# Swapping residues in a minibinder against a DUF427 protein

The starting design is a helical minibinder of 82 residues, modelled against a DUF427 domain-containing protein from Alphaproteobacteria.

Target sequence: MPTTTATKSNTAPGFARKPEHVVAFRPADKRVTVKLGGEVIAESNRAVLCEQSGHDPVYYVPMTDTRASLFRPTDTRSYCPFKGNASYWSVTAGGVTGRDVAWSYDLPYDEALPIRGHVAFYPNRVDSIDID

Starting design: MSEAALEKMKKFIEEFKDEEDKELIKKGMEEIKKTYSSAEDVYNAMINQESVLKEAKRKGIKLTPEEFAKKALDYFDNGLPQ

Co-folded model of the target and the binder:
């Protein structure tokens, strides 16, 4: 009598090669404001902070806290063995278009599920990322 | 091993319109194969060549195939920066 179907895990393969590598996610407990073209394109008090071995911390904001109508997906891709496949976004605001200014992991590995539905930004491709 | 991954590698290369870019991606793939033999590993590392290429163009930097592959492998081995 199968009343429960086992789900397959989606384990990040990078940890098998580098078991010492750390990727940690926690509530940022800060307000994150992102501006482009003089306009706020994202503002959130629900950001997730990602801390990863060898890299600067990254703030991931929920997509629902962005001006989503300004975001356009691009065909750029990248792969992280700890998080999964990244998709990229361009944003147009205030007469300025920032190409590939943001990324998201739409189907992340299990270890990165906290950032599913979130987006992060390159600091050097937007006007500012303010953390309060 | 995986015919799906080999087909993905071919498709990835053919998505580039500029022939100079396509040639750099192919040479980068051969460099990656010096480190990884499985088609899935090579393909996943190759994905990062696109972001490396776009960043190099944004900065006006030219990379040799070896430098190009090394940066893509660094992301594959150590995770994406940020």
């Amino acid at each position: 009598m199968p009343t429960t179907t086992a789900t397959k895990s989606n384990t990040a393969p990078g940890f098998a090669r580098k078991p010492e590598h750390v990727v940690a996610f926690r509530p940022a407990d800060k307000r994150v404001t992102v501006k482009l073209g003089g306009e706020v394109i994202a503002e959130s008090n629900r950001a997730v902070l990602c801390e990863q071995s060898g890299h600067d911390p990254v703030y991931y904001v929920p997509m629902t806290d962005t001006r989503a109508s300004l975001f356009r997906p691009t065909d750029t891709r990248s792969y992280c063995p700890f998080k999964g496949n990244a998709s990229y976004w361009s944003v147009t605001a205030g007469g300025v278009t920032g190409r590939d200014v943001a990324w998201s992991y739409d189907l992340p590995y299990d270890e990165a599920l906290p950032i599913r539905g979130h987006v992060a930004f390159y600091p050097n491709r937007v006007d500012s990322i303010d953390i309060d | 091993m995986s015919e799906a991954a080999l087909e993905k590698m071919k498709k990835f290369i053919e998505e580039f319109k500029d022939e100079e870019d396509k040639e750099l991606i192919k040479k980068g793939m051969e460099e990656i194969k010096k480190t990884y033999s499985s088609a899935e590993d090579v393909y996943n590392a190759m994905i990062n060549q696109e972001s490396v290429l776009k960043e190099a163009k944004r900065k006006g930097i030219k990379l040799t195939p070896e430098e190009f592959a090394k940066k893509a492998l660094d992301y594959f081995d150590n995770g994406l920066p940020q």

The binder's third helix lies along the target's R77–Y79 strand, with binder I47 resting on that stretch and N44 and N48 against target Y79. The end of the fourth helix meets target R17, K18 and Y79, and the tail continues toward target W103 and Y122. All structures and outcomes here come from computer prediction, and no binding has been measured.

## 1. L80P

Problem: Binder L80, in the tail, touches target S78, Y79 and C80 and makes a backbone hydrogen bond to Q52. What's the likely effect of L80P?

Solution: Likely a gain in predicted binding, so the swap is kept. P80 still touches Y79 and C80, while binder Q82 gains a hydrogen bond to target Y88 and binder E50 meets target T76. Proline restricts the backbone and may hold the tail in a useful shape.

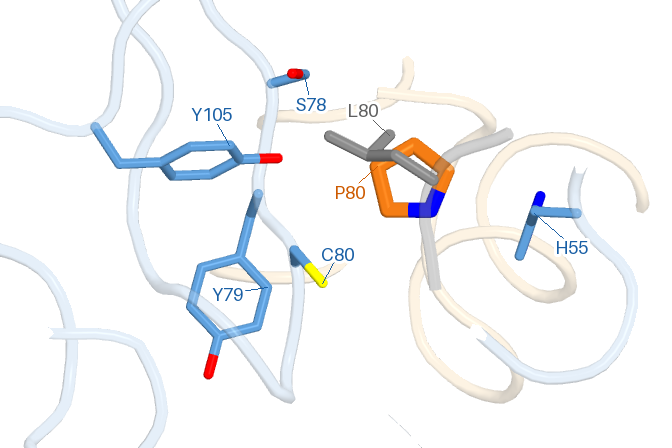
L80P near target H55, S78, Y79 and C80, with the old side chain gray, the new one orange and target residues blue. In every panel, a dashed line is a polar contact in that particular model; the text goes by what most predictions agree on, which may be fewer bonds.

## 2. I47H

Problem: Binder I47, on the third helix, rests on target R77, S78 and Y79. If I47H were adopted, would it be worth keeping?

Solution: No, predicted binding declines sharply. The candidate cannot be placed reliably on the target. A polar ring is probably a poor substitute for a branched hydrophobic side chain pressed against the strand.

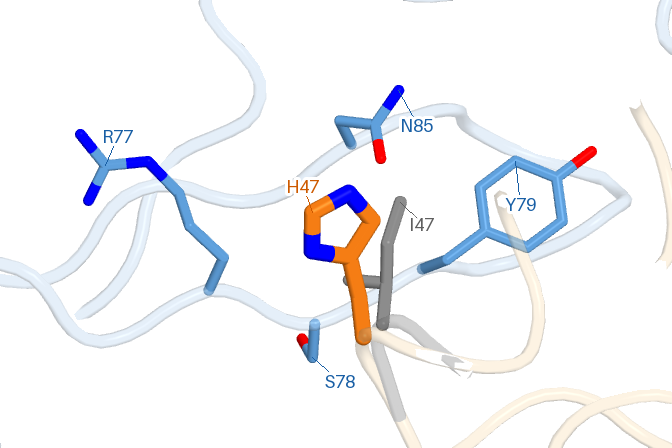
I47H beside target R77, S78, Y79 and N85.

## 3. N78E

Problem: Binder N78, ending the fourth helix, hydrogen-bonds to target K18 and has a backbone hydrogen bond with H55. Tighter or looser binding after N78E?

Solution: Much looser, by prediction. E78 forms a salt bridge with K18 and keeps the backbone bond, so the contacts do not explain the loss.

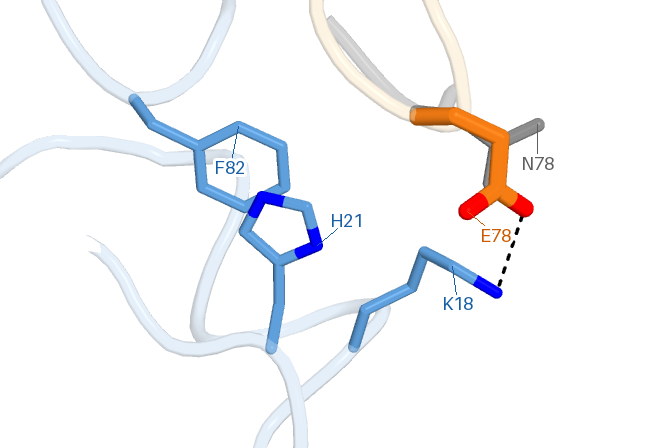
N78E beside target K18, H21 and F82.

## 4. A45F

Problem: Binder A45 is on the third helix and has no consistent contact with the target. What's the likely effect of A45F?

Solution: A predicted gain, and A45F joins L80P. F45 also stays off the target, but contacts shift around target R77: binder Y43 hydrogen-bonds to it and S51 to its backbone, while F12 and E15 let go. Binder E50 no longer sits near the like-charged target D75. The larger side chain may act indirectly, by adjusting how the binder's helices pack.

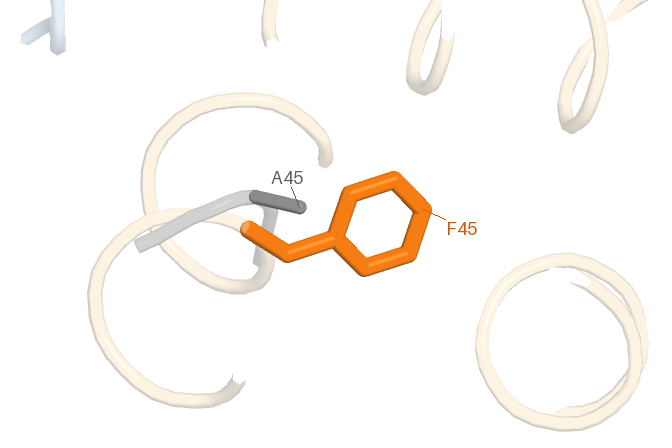
A45F, with no target residue close enough to draw.

## 5. D41P

Problem: Binder D41, early in the third helix, forms a salt bridge with target R17. Would D41P be worth keeping for binding purposes?

Solution: No, modelled binding falls steeply, and no dependable bound arrangement emerges. Proline removes the negative charge and may also distort the helix.

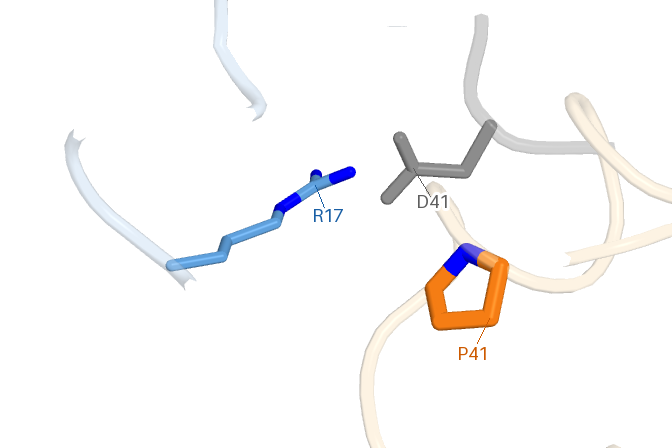
D41P laid onto the earlier design's pose, near target R17.

## 6. N78E

Problem: In the best design so far, now L80P+A45F, binder N78 lies against target K18 and hydrogen-bonds to it. Tighter or looser binding after N78E in this setting?

Solution: Looser again, by prediction. E78 makes a salt bridge with K18 and a backbone hydrogen bond with target Q52. However, binder K54 loses a salt bridge to target D100, and binder Q82 loses its backbone bond to target K83 and its packing against Y88. Both N78E candidates suggest that a short, neutral amide suits this spot better.

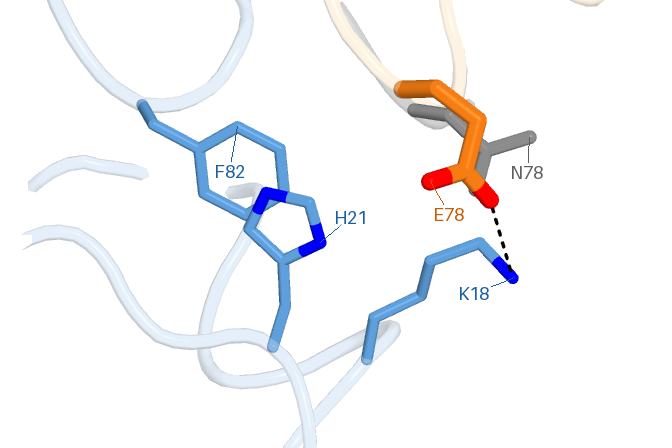
N78E with target K18, H21 and F82 nearby.

## 7. F76L

Problem: Binder F76, on the fourth helix, leans on target Y79. What's the likely effect of F76L?

Solution: A loss in predicted binding. L76 still reaches Y79, but binder S51 loses its hydrogen bond to the backbone of target R77. Leucine is hydrophobic but lacks a flat ring, which may fit better against tyrosine.

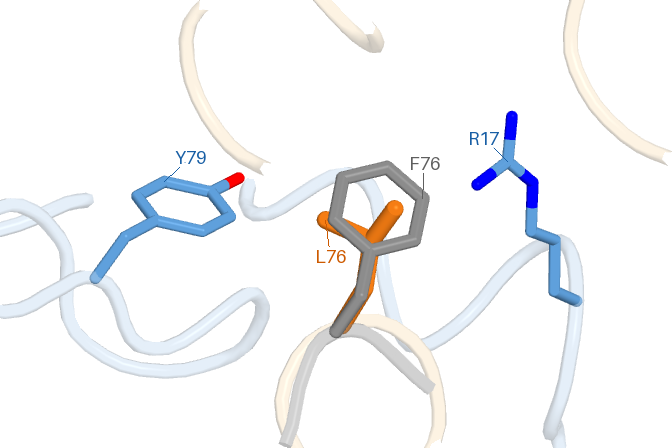
F76L beside target R17 and Y79.

## 8. F76R

Problem: Binder F76 offers target Y79 an uncharged ring. If F76R were adopted, would it be worth keeping?

Solution: No, computed binding is far weaker, and the binder's placement becomes uncertain. A long, positive side chain near target R17 plausibly adds repulsion to the loss of the ring.

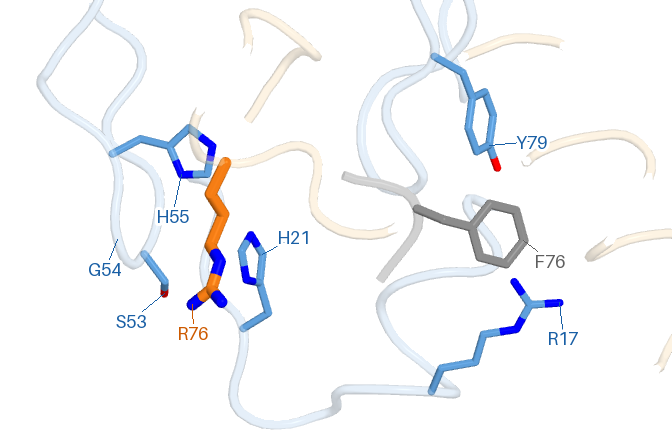
F76R laid onto the earlier design's pose, among target R17, H21, H55 and Y79.

## 9. D41Y

Problem: Binder D41 pairs its negative charge with target R17. Tighter or looser binding after D41Y?

Solution: Far looser, the prediction says, with no convincing fit to the target. Since tyrosine fails as proline does, the shared cause is probably the loss of aspartate and its salt bridge.

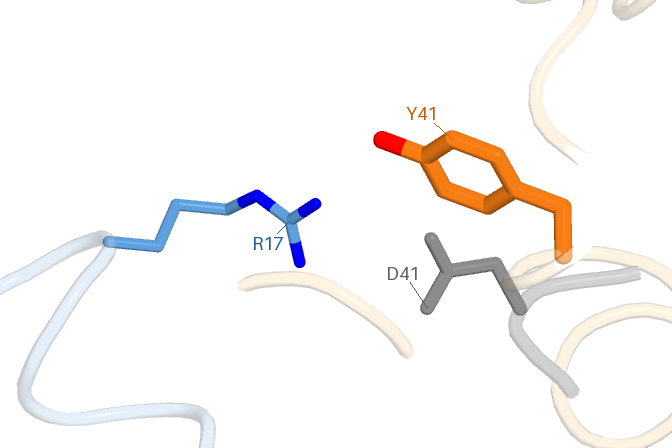
D41Y beside target R17.

## 10. G79T

Problem: Binder G79, where the tail begins, only grazes target H55, C80, P81 and F82. What's the likely effect of G79T?

Solution: A large predicted loss. The candidate finds no well-defined position on the target. Glycine may allow a turn, or a close approach, that branched threonine cannot manage.

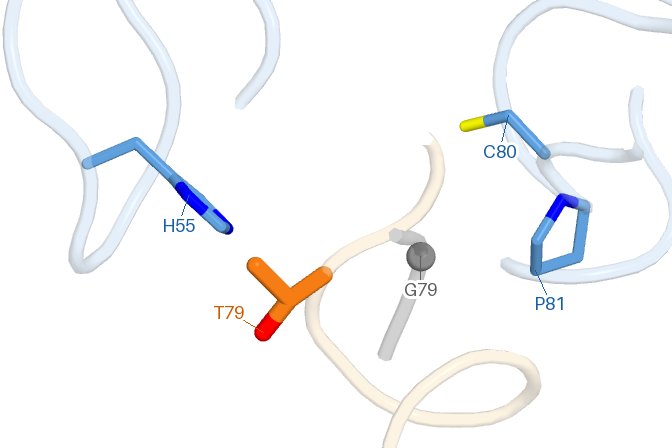
G79T beside target H55, C80 and P81.

## 11. S51F

Problem: Binder S51, on the third helix, hydrogen-bonds to the backbone of target R77. Would S51F be worth keeping?

Solution: Yes, predicted binding improves, and the swap is carried forward. F51 settles against target T76, S78 and Y88. Binder N44 gains a hydrogen bond to target N85, and the tail trades contacts at target K83 and Y88 for ones at S78 and Y122. The surface covered by the ring seems to outweigh losing both the serine's bond and the salt bridge from binder K54 to target D100.

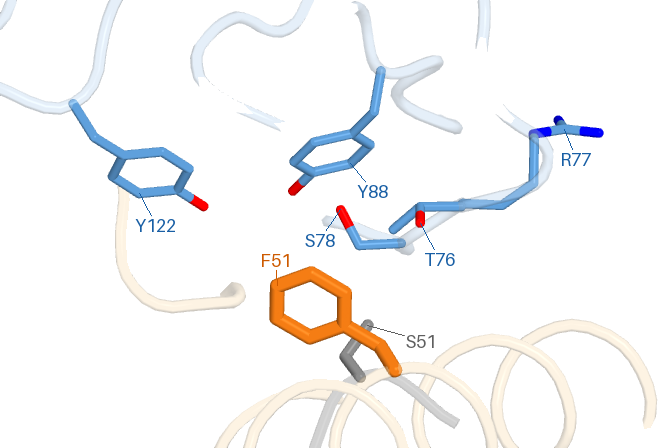
S51F among target T76, R77, S78, Y88 and Y122.

## 12. Y43K

Problem: Binder Y43, on the third helix, has no lasting target contact in the best design so far. Tighter or looser binding after Y43K?

Solution: Tighter, as modelled, so Y43K is kept. K43 makes no lasting contact either, while binder N44 loses its bond to target N85 and binder R58 stops packing against target R125. These changes leave the gain unexplained.

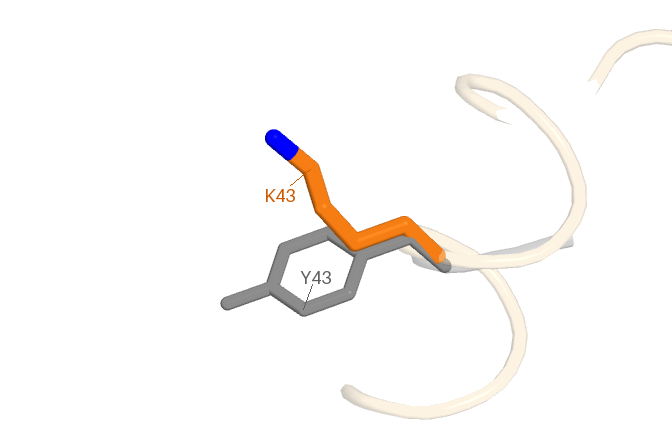
Y43K, with no target residue near enough to show.

## 13. E55M

Problem: Binder E55, late in the third helix, forms a salt bridge with target R125. What's the likely effect of E55M?

Solution: Likely no real change in predicted binding, so E55 stays. M55 has no regular partner on the target, and binder R58 comes near the like-charged target R99. This salt bridge appears to contribute little, perhaps because water competes for the charges.

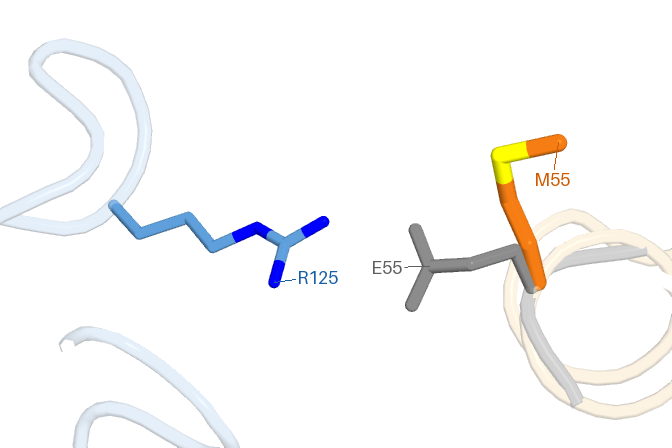
E55M beside target R125.

## 14. N44R

Problem: Binder N44, on the third helix, sits against target Y79. If N44R were adopted, would it be worth keeping?

Solution: Not especially; computed binding barely changes. R44 preserves the Y79 contact, and binder E55 comes close to the similarly negative target D100. There seems to be room for a longer side chain, but little reward.

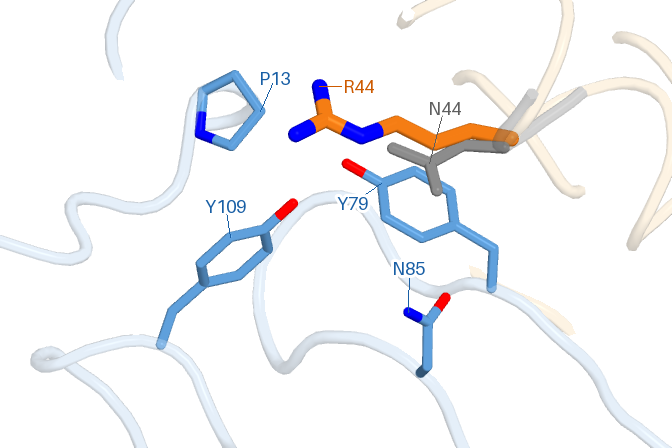
N44R among target P13, Y79, N85 and Y109.

## 15. F76H

Problem: Binder F76 still rests on target Y79. Tighter or looser binding after F76H?

Solution: Neither, really, by prediction, and F76 remains. H76 keeps the Y79 contact. Since histidine is tolerated where leucine and arginine are not, a flat aromatic ring may matter more than hydrophobicity here.

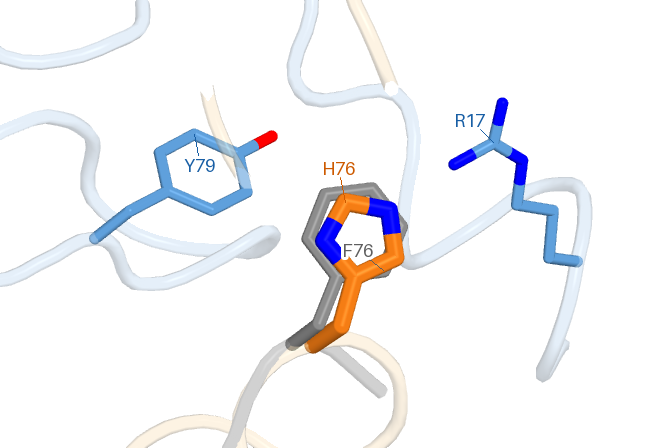
F76H beside target R17 and Y79.

## 16. N44F

Problem: Binder N44 meets target Y79 with a small polar side chain. What's the likely effect of N44F?

Solution: No real change is expected, so the swap is set aside. F44 touches Y79 just as asparagine and arginine do, suggesting that this contact depends little on side-chain chemistry.

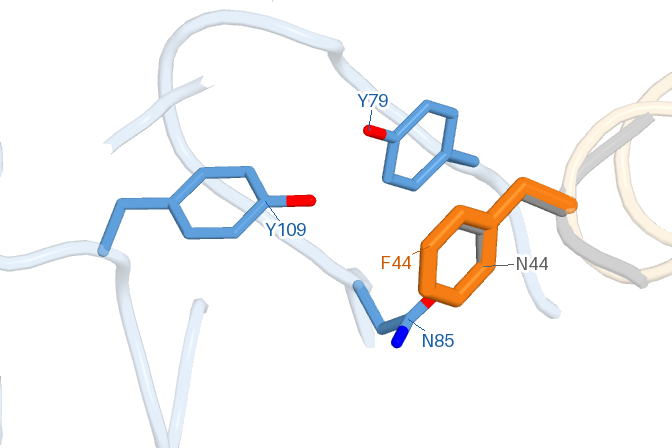
N44F beside target Y79, N85 and Y109.

## 17. Q82I

Problem: Binder Q82, the last residue, hydrogen-bonds to target Y88, W103 and Y105 and lies against W103 and Y105. Would Q82I be worth keeping?

Solution: Not especially; predicted binding is about the same. I82 rests on target W103 and Y122, binder P81 loses its backbone bond to Y122, and binder R58 regains packing with target R125. Hydrophobic contact may roughly repay the lost hydrogen bonds.

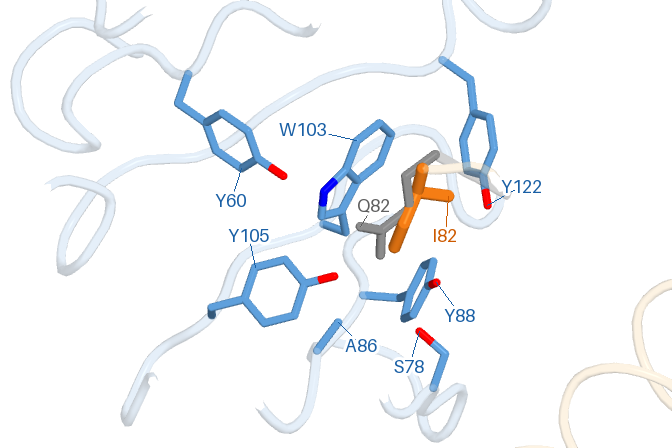
Q82I among target Y88, W103, Y105 and Y122.

## 18. F51H

Problem: Binder F51 covers target T76, S78 and Y88. Tighter or looser binding after F51H?

Solution: Looser, as computed, so F51 stays. H51 touches S78 and Y88 and hydrogen-bonds to the backbone of target R77, but leaves T76. Some contacts appear elsewhere, including a salt bridge from binder K54 to target D100, while binder N78, P80 and P81 lose contacts with target Q52, S78 and Y122, respectively. As with serine, the backbone bond seems worth less than a larger, nonpolar ring.

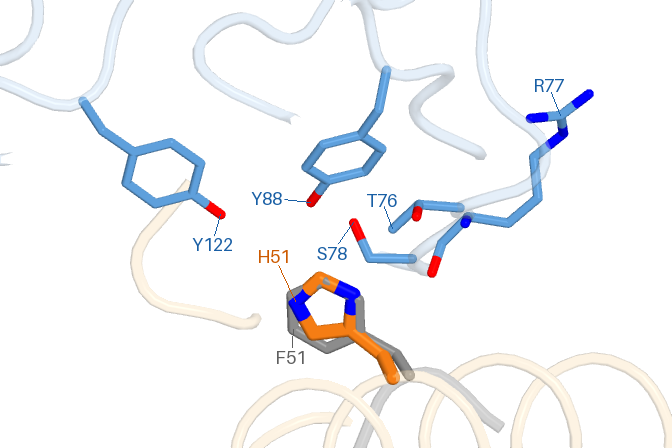
F51H among target T76, R77, S78, Y88 and Y122.

## 19. R58E

Problem: Binder R58, near the end of the third helix, lies close to target R125, which is also positive. What's the likely effect of R58E?

Solution: Predicted binding hardly moves, and R58 is retained. E58 sits near another like charge, target D100. Binder K54 gains a salt bridge with D100 as binder E55 loses its own with R125, so the changes may cancel out.

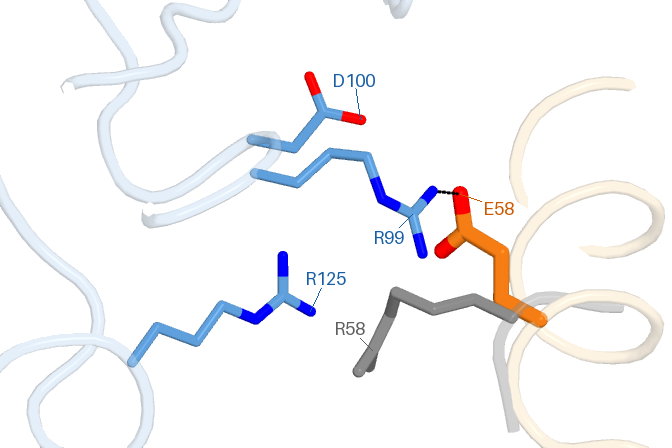
R58E beside target R99, D100 and R125.

## What this target wants from a binder

The best design overall is L80P+A45F+S51F+Y43K. It is predicted to bind far better than the start, with a confidently modelled interface.

Final design: MSEAALEKMKKFIEEFKDEEDKELIKKGMEEIKKTYSSAEDVKNFMINQEFVLKEAKRKGIKLTPEEFAKKALDYFDNGPPQ

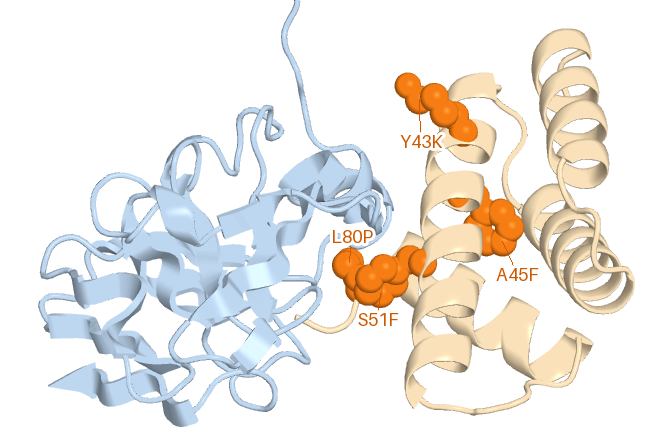
The final complex, with the target pale blue, the binder pale orange and side chains that differ from the start as orange spheres.

The predictions favor a helix laid along target T76–Y79, with nonpolar side chains at binder positions 47 and 51: isoleucine on the strand and phenylalanine reaching target Y88. Binder N48 adds a hydrogen bond to the backbone of target Y79, though no swap tests it. They also favor aspartate at binder position 41 facing target R17, an aromatic ring at 76 against target Y79, and neutral asparagine at 78 beside target K18. In the tail, glycine at 79 and proline at 80 do best among the residues tried. Binder F45 and K43 help without consistent target contact, so positions off the interface deserve attention too.

Predicted binding is largely indifferent to the swaps tried at binder positions 44, 55, 58 and 82. The predictions argue against histidine at 47 or 51, proline or tyrosine at 41, losing the ring at 76, threonine at 79, and glutamate at 78, even though that glutamate forms a salt bridge.